# Reading a minibinder's interface with (S)-2-hydroxypropylphosphonic acid epoxidase

We start with a helical minibinder of 67 residues, which lays its second and third helices against a bacterial enzyme, (S)-2-hydroxypropylphosphonic acid epoxidase. Every structure and binding outcome here is computed, not measured.

Target sequence: MSLPSTFDRDISRRIKDLRDALDITPDELAKRVGCTPEEITNYESGSGEVPVSYLYALAKATGVDLTALITGSEAKLHQYCLVKKNQGLAVTRRKAYKYQALAYRFNRPSMEPFLVTVPPREREELEFNHHAGEEFIYLLEGRLELLLGKDVVVMNPHDSLYFSSTIPHAMRGLDGKEALFLDVIN

Starting binder: SRRPVTEEEAEELRRENREYILEYVPEEYKERQLRLLEEILRVGREEGLSYEELERIFSLIFSAFRR

Here is the predicted structure of the unmutated complex.
Amino acid sequence: MSLPSTFDRDISRRIKDLRDALDITPDELAKRVGCTPEEITNYESGSGEVPVSYLYALAKATGVDLTALITGSEAKLHQYCLVKKNQGLAVTRRKAYKYQALAYRFNRPSMEPFLVTVPPREREELEFNHHAGEEFIYLLEGRLELLLGKDVVVMNPHDSLYFSSTIPHAMRGLDGKEALFLDVIN
Amino acid sequence: SRRPVTEEEAEELRRENREYILEYVPEEYKERQLRLLEEILRVGREEGLSYEELERIFSLIFSAFRR
Repeated sequence: MSLPSTFDRDISRRIKDLRDALDITPDELAKRVGCTPEEITNYESGSGEVPVSYLYALAKATGVDLTALITGSEAKLHQYCLVKKNQGLAVTRRKAYKYQALAYRFNRPSMEPFLVTVPPREREELEFNHHAGEEFIYLLEGRLELLLGKDVVVMNPHDSLYFSSTIPHAMRGLDGKEALFLDVIN
Repeated sequence: SRRPVTEEEAEELRRENREYILEYVPEEYKERQLRLLEEILRVGREEGLSYEELERIFSLIFSAFRR
């Protein structure tokens, strides 16, 4: 049997530390989570991978965020999270655009703010997308063309737009320049 | 009030996060992170998580191992 990765050993240590902090036995936790005490002891041992199904159930039973169990991040993130200038989390949502998540550490957010950079392109190059929810866009720099279904919307700096994300949409910067905007997705 | 992720949305998340892992995660973690991606998608769909909840989870997890 190969040795588990540092990633997996850290998860095992973290879930053991959580149970120790709660001062409960494997038998008591097993009842809350819906598994056997032997499974819990095995997961905590660091000898293998801990299933995500267990981690999810543990997170639900204890109120700890699943991502905290997997990554080891902390604490107060259900009240606020401050992200300083240039400390946004680069993410890959759409290949065509650059996204930085601005509230990535907040637990269970109801809104997801991003800073988005959209390159200039020809309309024929655009790929439309859609998803559940609604979006609010506030343009910071450049000029933005948004194709919304069959409509064309042009935004100048400090224009704002609210729309249903279920409408197929695609975007491009105008005038050969990138457009930069705040995008709040709900 | 957020609805569970659709099949189409889940496939989009898989594709985009797979690309992220292959491009930005160090080689020694790639195989494990790819398995983690699939496992989280499966459990998240079973538990009724939304597109936004899953996207947040993936963003936090995979960025933690970015180079």

On the binder's helix 2, Arg32 and Arg35 meet an acidic patch, target Asp8 and Glu49. Further along, binder Glu39, Ile40 and Val43 gather around target Val52. From helix 3, Ile57, Leu60 and Ile61 cover the target's Thr67, Ile70 and Thr71, while binder Phe65 rests on target Phe7.

We compare each mutant with the baseline, the best design so far.

## 1. R32E

With R32E, the mutant underperforms badly in silico. Binder Arg32 lies against target Phe7 and forms salt bridges with Asp8 and Glu49. With glutamate here, the binder cannot be placed reliably, probably because a negative charge now faces two others.

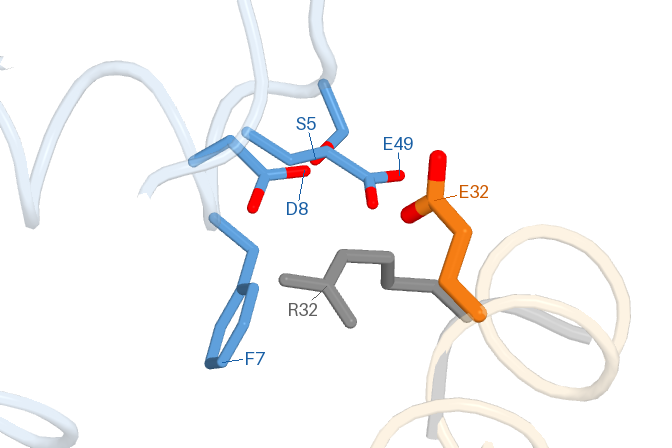
R32E laid onto the earlier pose, with the old side chain gray, the new one orange, and target Ser5, Phe7, Asp8 and Glu49 blue. Each close-up shows one of several predicted models, with close polar atoms joined by dashes; a bond that most other predictions lack is treated as absent in the text.

## 2. R32N and Y51D

Now take R32N with Y51D: predicted binding is greatly reduced. No convincing docking emerges. Asparagine lacks arginine's reach and charge, a plausible cause. Binder Tyr51 only grazes target Arg93, but we cannot separate the two changes.

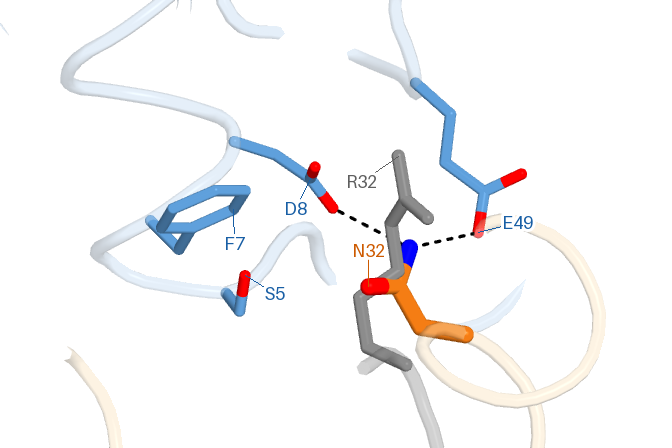
R32N beside target Ser5, Phe7, Asp8 and Glu49.

## 3. E16H and R35Y

When E16H joins R35Y, the modelled interface deteriorates sharply. The binder's placement becomes uncertain. Its Glu16, on helix 1, merely brushes target Thr92, whereas Arg35 pairs with target Glu49. Tyrosine cannot supply that salt bridge, making R35Y the likelier cause.

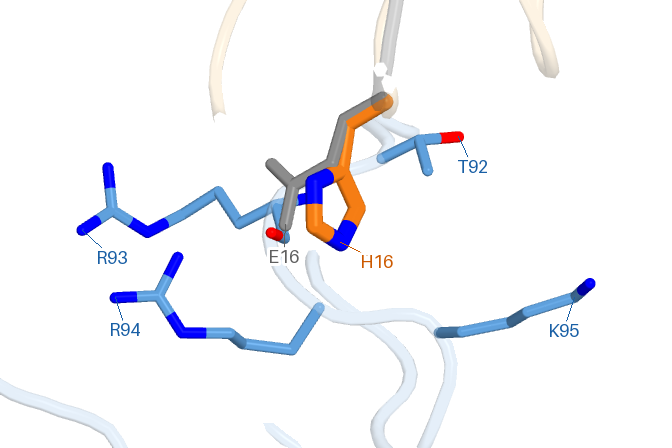
E16H on the earlier pose, near target Thr92, Arg93, Arg94 and Lys95.

## 4. L60E and S63E

Two changes on helix 3, L60E and S63E, give a mutant that far outperforms the baseline in silico. Binder Leu60 contacts target Thr67 and Tyr104. Glu60 gives up Tyr104 but stays against Thr67 and hydrogen-bonds to it, despite approaching the like-charged target Asp65. Position 63 trades a glancing contact with target Leu89 for one with Leu77.

The hydrogen bond is an attractive explanation, since threonine offers a hydroxyl that leucine cannot use, but the whole binder also shifts. We carry both changes forward.

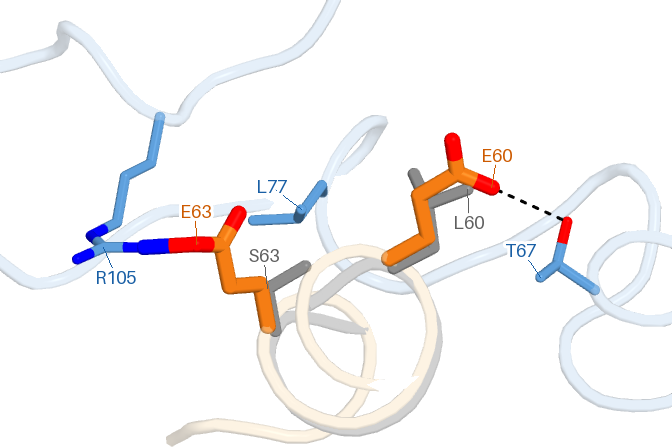
L60E and S63E with target Thr67, Leu77 and Arg105, the old binder laid onto the new pose.

## 5. R35K

R35K is predicted to be neutral. Lysine keeps the salt bridge to target Glu49, suggesting that positive charge matters more here than arginine's particular shape. The baseline retains Arg35.

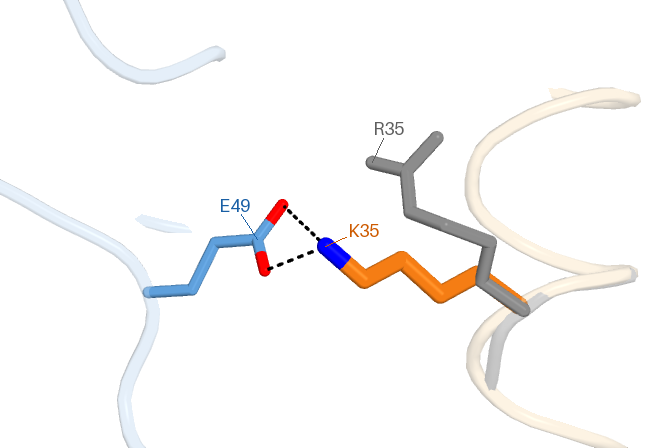
R35K beside target Glu49, the old binder laid onto the new pose.

## 6. R32K and R56K

What about the same swap elsewhere, R32K with R56K? Predicted binding is reduced. Binder Lys32 retains both salt bridges and touches target Phe7, but no longer nestles against Asp8 and Glu49. Lys56 loses the bridge that Arg56 makes to target Asp65.

Meanwhile, binder Leu36 leaves target Phe7, Glu60 moves clear of target Asp65, and Glu47 gains a bridge to target Lys60. Conserving charge is apparently insufficient for at least one of these arginines, and both stay.

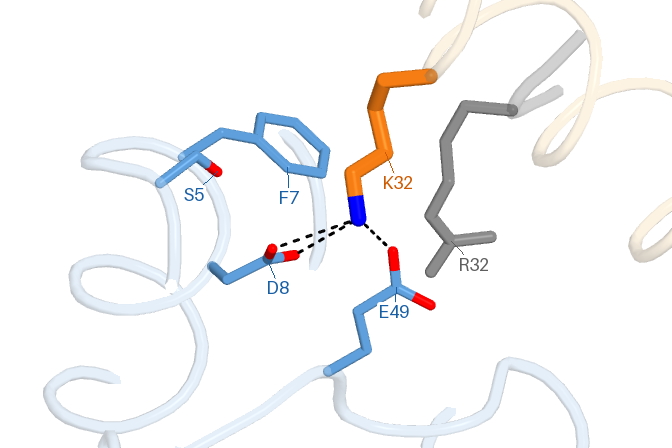
R32K among target Ser5, Phe7, Asp8 and Glu49.

## 7. I57Y

With I57Y, on helix 3, the modelled interface improves. Isoleucine sits against target Thr67, while tyrosine reaches Leu66, and binder Leu36 picks up target Ile70. The larger ring may fill this partly hydrophobic surface better. Tyr57 joins the baseline.

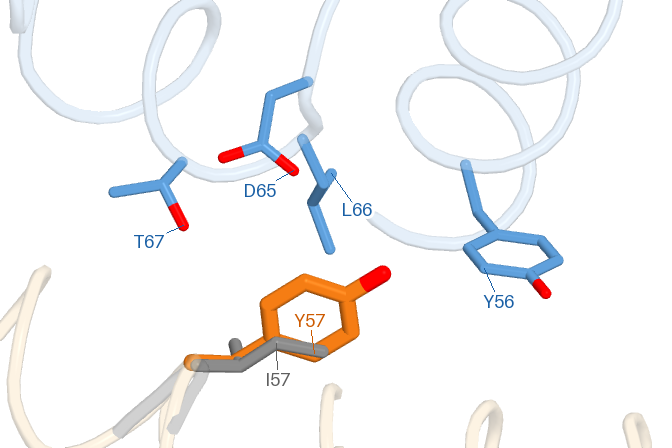
I57Y with target Tyr56, Asp65, Leu66 and Thr67, the old binder laid onto the new pose.

## 8. E39D and E47H

E39D and E47H together leave predicted binding essentially unchanged. The shorter Asp39 still touches target Val52 but loses the hydrogen bond to its backbone. His47 leans on target Tyr56, as glutamate does, and the binder repositions. That hydrogen bond seems dispensable, at least in this pairing. Neither change is kept.

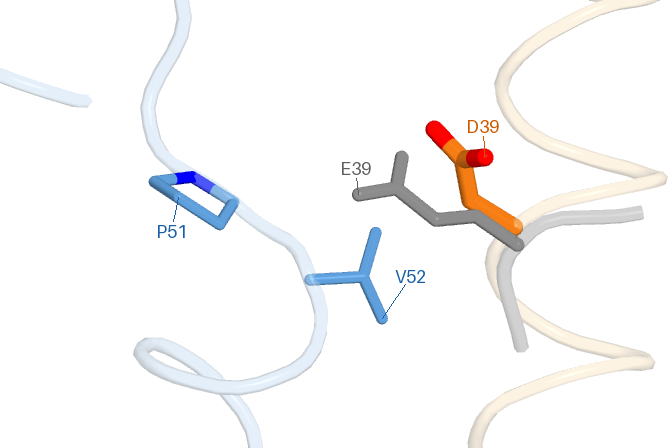
E39D next to target Pro51 and Val52.

## 9. P26G and Q33M

The pair P26G and Q33M is predicted to be beneficial. Binder position 26 lies in a loop, with no lasting target contact before or after. On helix 2, Gln33 only skims target Phe7, whereas Met33 settles against it, and binder Leu36 loses its contact with that ring.

Flexible, nonpolar methionine suits an aromatic face, though the altered loop may also contribute. Both changes enter the baseline.

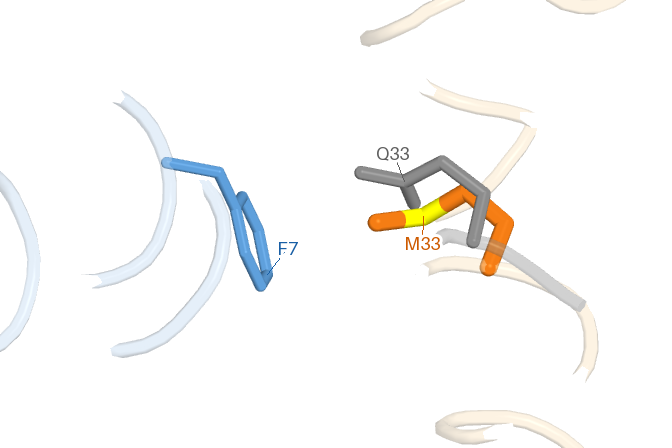
Q33M beside target Phe7.

## 10. E47I

E47I is predicted to be strongly deleterious. Binder Glu47 lies against target Tyr56, and with isoleucine no dependable binding arrangement appears. Recall that histidine is tolerated here alongside E39D, so negative charge is probably not the requirement. Perhaps a branched, nonpolar residue fits this end of helix 2 poorly, but the contacts do not settle it.

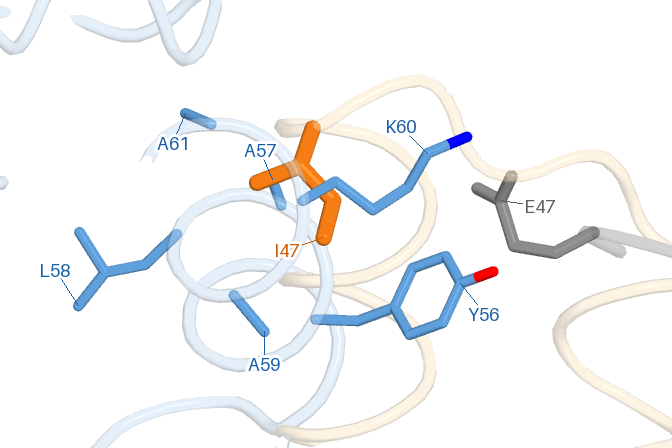
E47I on the earlier pose, with target residues Tyr56 through Ala61.

## 11. E63S and F65Y

Combine E63S with F65Y, and predicted binding holds about level. Neither residue at binder position 63 engages the target steadily. Tyr65 keeps phenylalanine's contact with target Phe7 but drops Thr71, so an aromatic ring on Phe7 may suffice. The baseline stands.

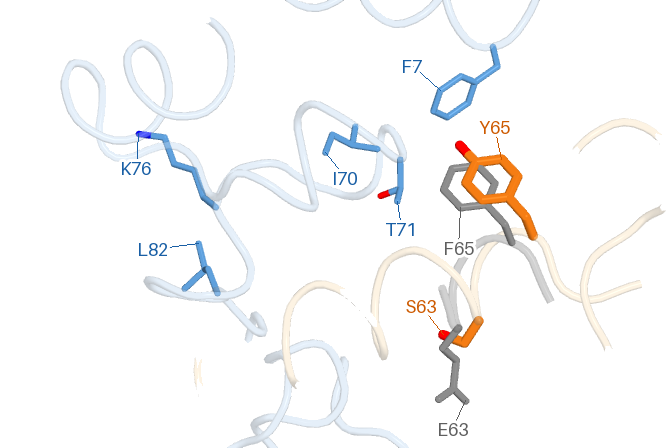
F65Y and E63S with target Phe7, Ile70, Thr71, Lys76 and Leu82.

## 12. L37S

The L37S mutant roughly matches the baseline in silico. Although position 37 belongs to the binder's helix 2, neither side chain keeps in touch with the target, which may explain the tolerance even as the binder shifts. Leu37 stays.

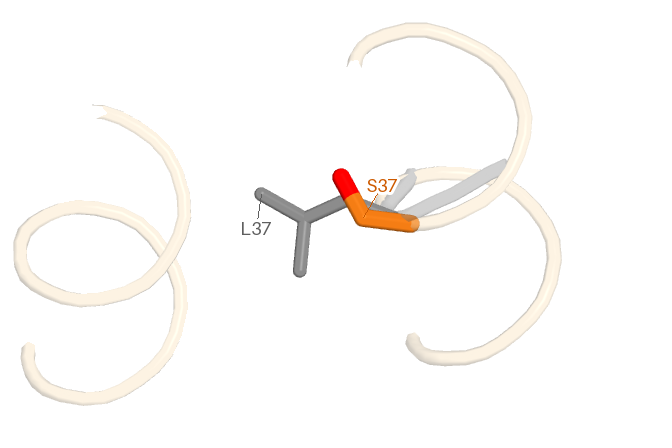
L37S, the old binder laid onto the new pose, with no target residue near enough to draw.

## 13. E39K and E60N

Under E39K and E60N, the modelled interface deteriorates severely. Binder Lys39 gains a salt bridge to target Glu49 and still touches Val52, but loses the backbone hydrogen bond. Asn60 stays against target Thr67 without hydrogen-bonding to it. The binder moves, separating its Arg56 from target Asp65 and its Tyr57 from Thr67, a contact present in the current baseline.

Notice that a new salt bridge and relief of the like-charge pairing at position 60 do not rescue this mutant. The lost hydrogen bonds may matter more, though either change could be responsible.

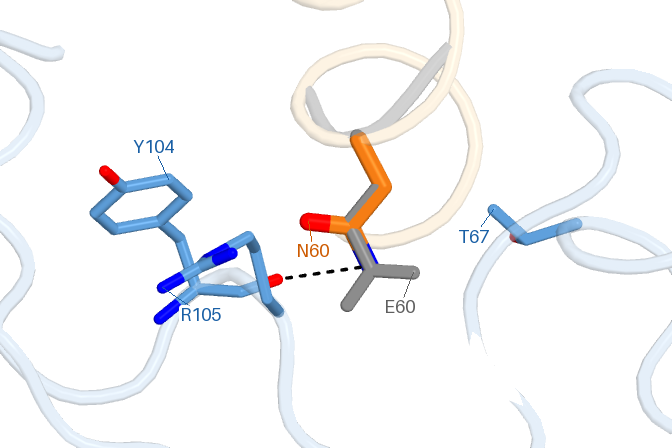
E60N with target Thr67, Tyr104 and Arg105, the old binder laid onto the new pose.

## 14. R56K

On its own, R56K is predicted to be neutral. The salt bridge to target Asp65 disappears, as does binder Tyr57's contact with target Thr67, so neither looks essential. This points to R32K as the costly change in mutant 6, although the baseline differs. We keep Arg56.

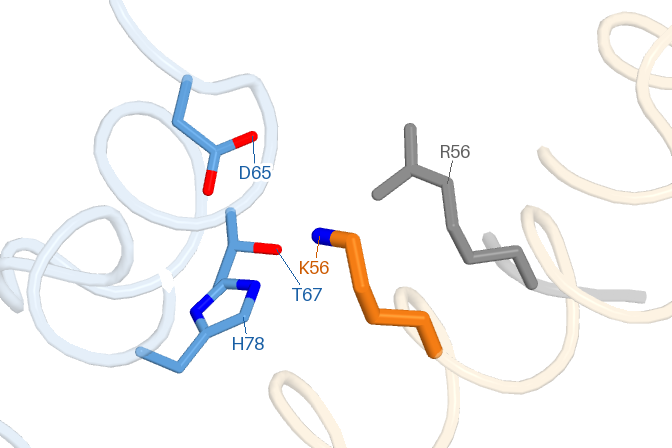
R56K near target Asp65, Thr67 and His78.

## 15. E55D and E63S

With E55D and E63S, predicted binding is effectively unchanged. Neither helix 3 position holds a stable target contact before or after, and neither change is adopted. Restoring Ser63 has now been tolerated in two pairings, suggesting that L60E drives the gain in mutant 4.

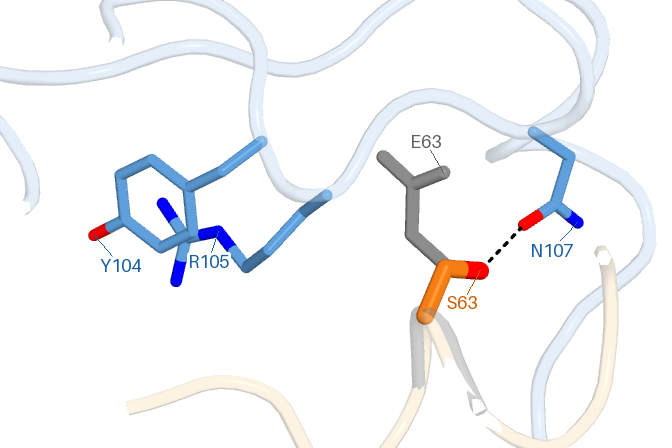
E63S with target Tyr104, Arg105 and Asn107, the old binder laid onto the new pose.

## What this target wants from a binder

Our best design carries P26G, Q33M, I57Y, L60E and S63E. It far outperforms the start in silico, and its interface is predicted with confidence.

Final binder: SRRPVTEEEAEELRRENREYILEYVGEEYKERMLRLLEEILRVGREEGLSYEELERYFSEIFEAFRR

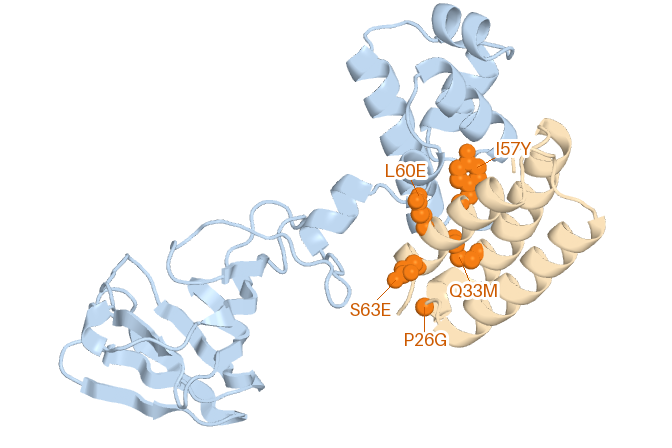
The final complex, with the target pale blue, the binder pale orange, and side chains that differ from the start as orange spheres.

On helix 2, the predictions favor arginine at 32 and a positive residue at 35, facing the target's acidic Asp8 and Glu49 patch. Around target Phe7, they favor nonpolar and aromatic surfaces: binder Tyr29, Met33 (introduced with Gly26) and a ring at 65. Binder Glu39, Ile40, Val43, Glu47 and Leu49 cover the target's Val52 and Tyr56.

On helix 3, they favor tyrosine at 57 against target Leu66 and, by inference, glutamate at 60 hydrogen-bonding to target Thr67. Binder Ile61 and Ala64 extend the packing to target Thr71. Binder positions 37, 55, 56 and 63 tolerate the changes tried.

As for what to avoid, the predictions argue against replacing Arg32, placing isoleucine at 47, combining Lys39 with Asn60 and, probably, removing the positive charge at 35.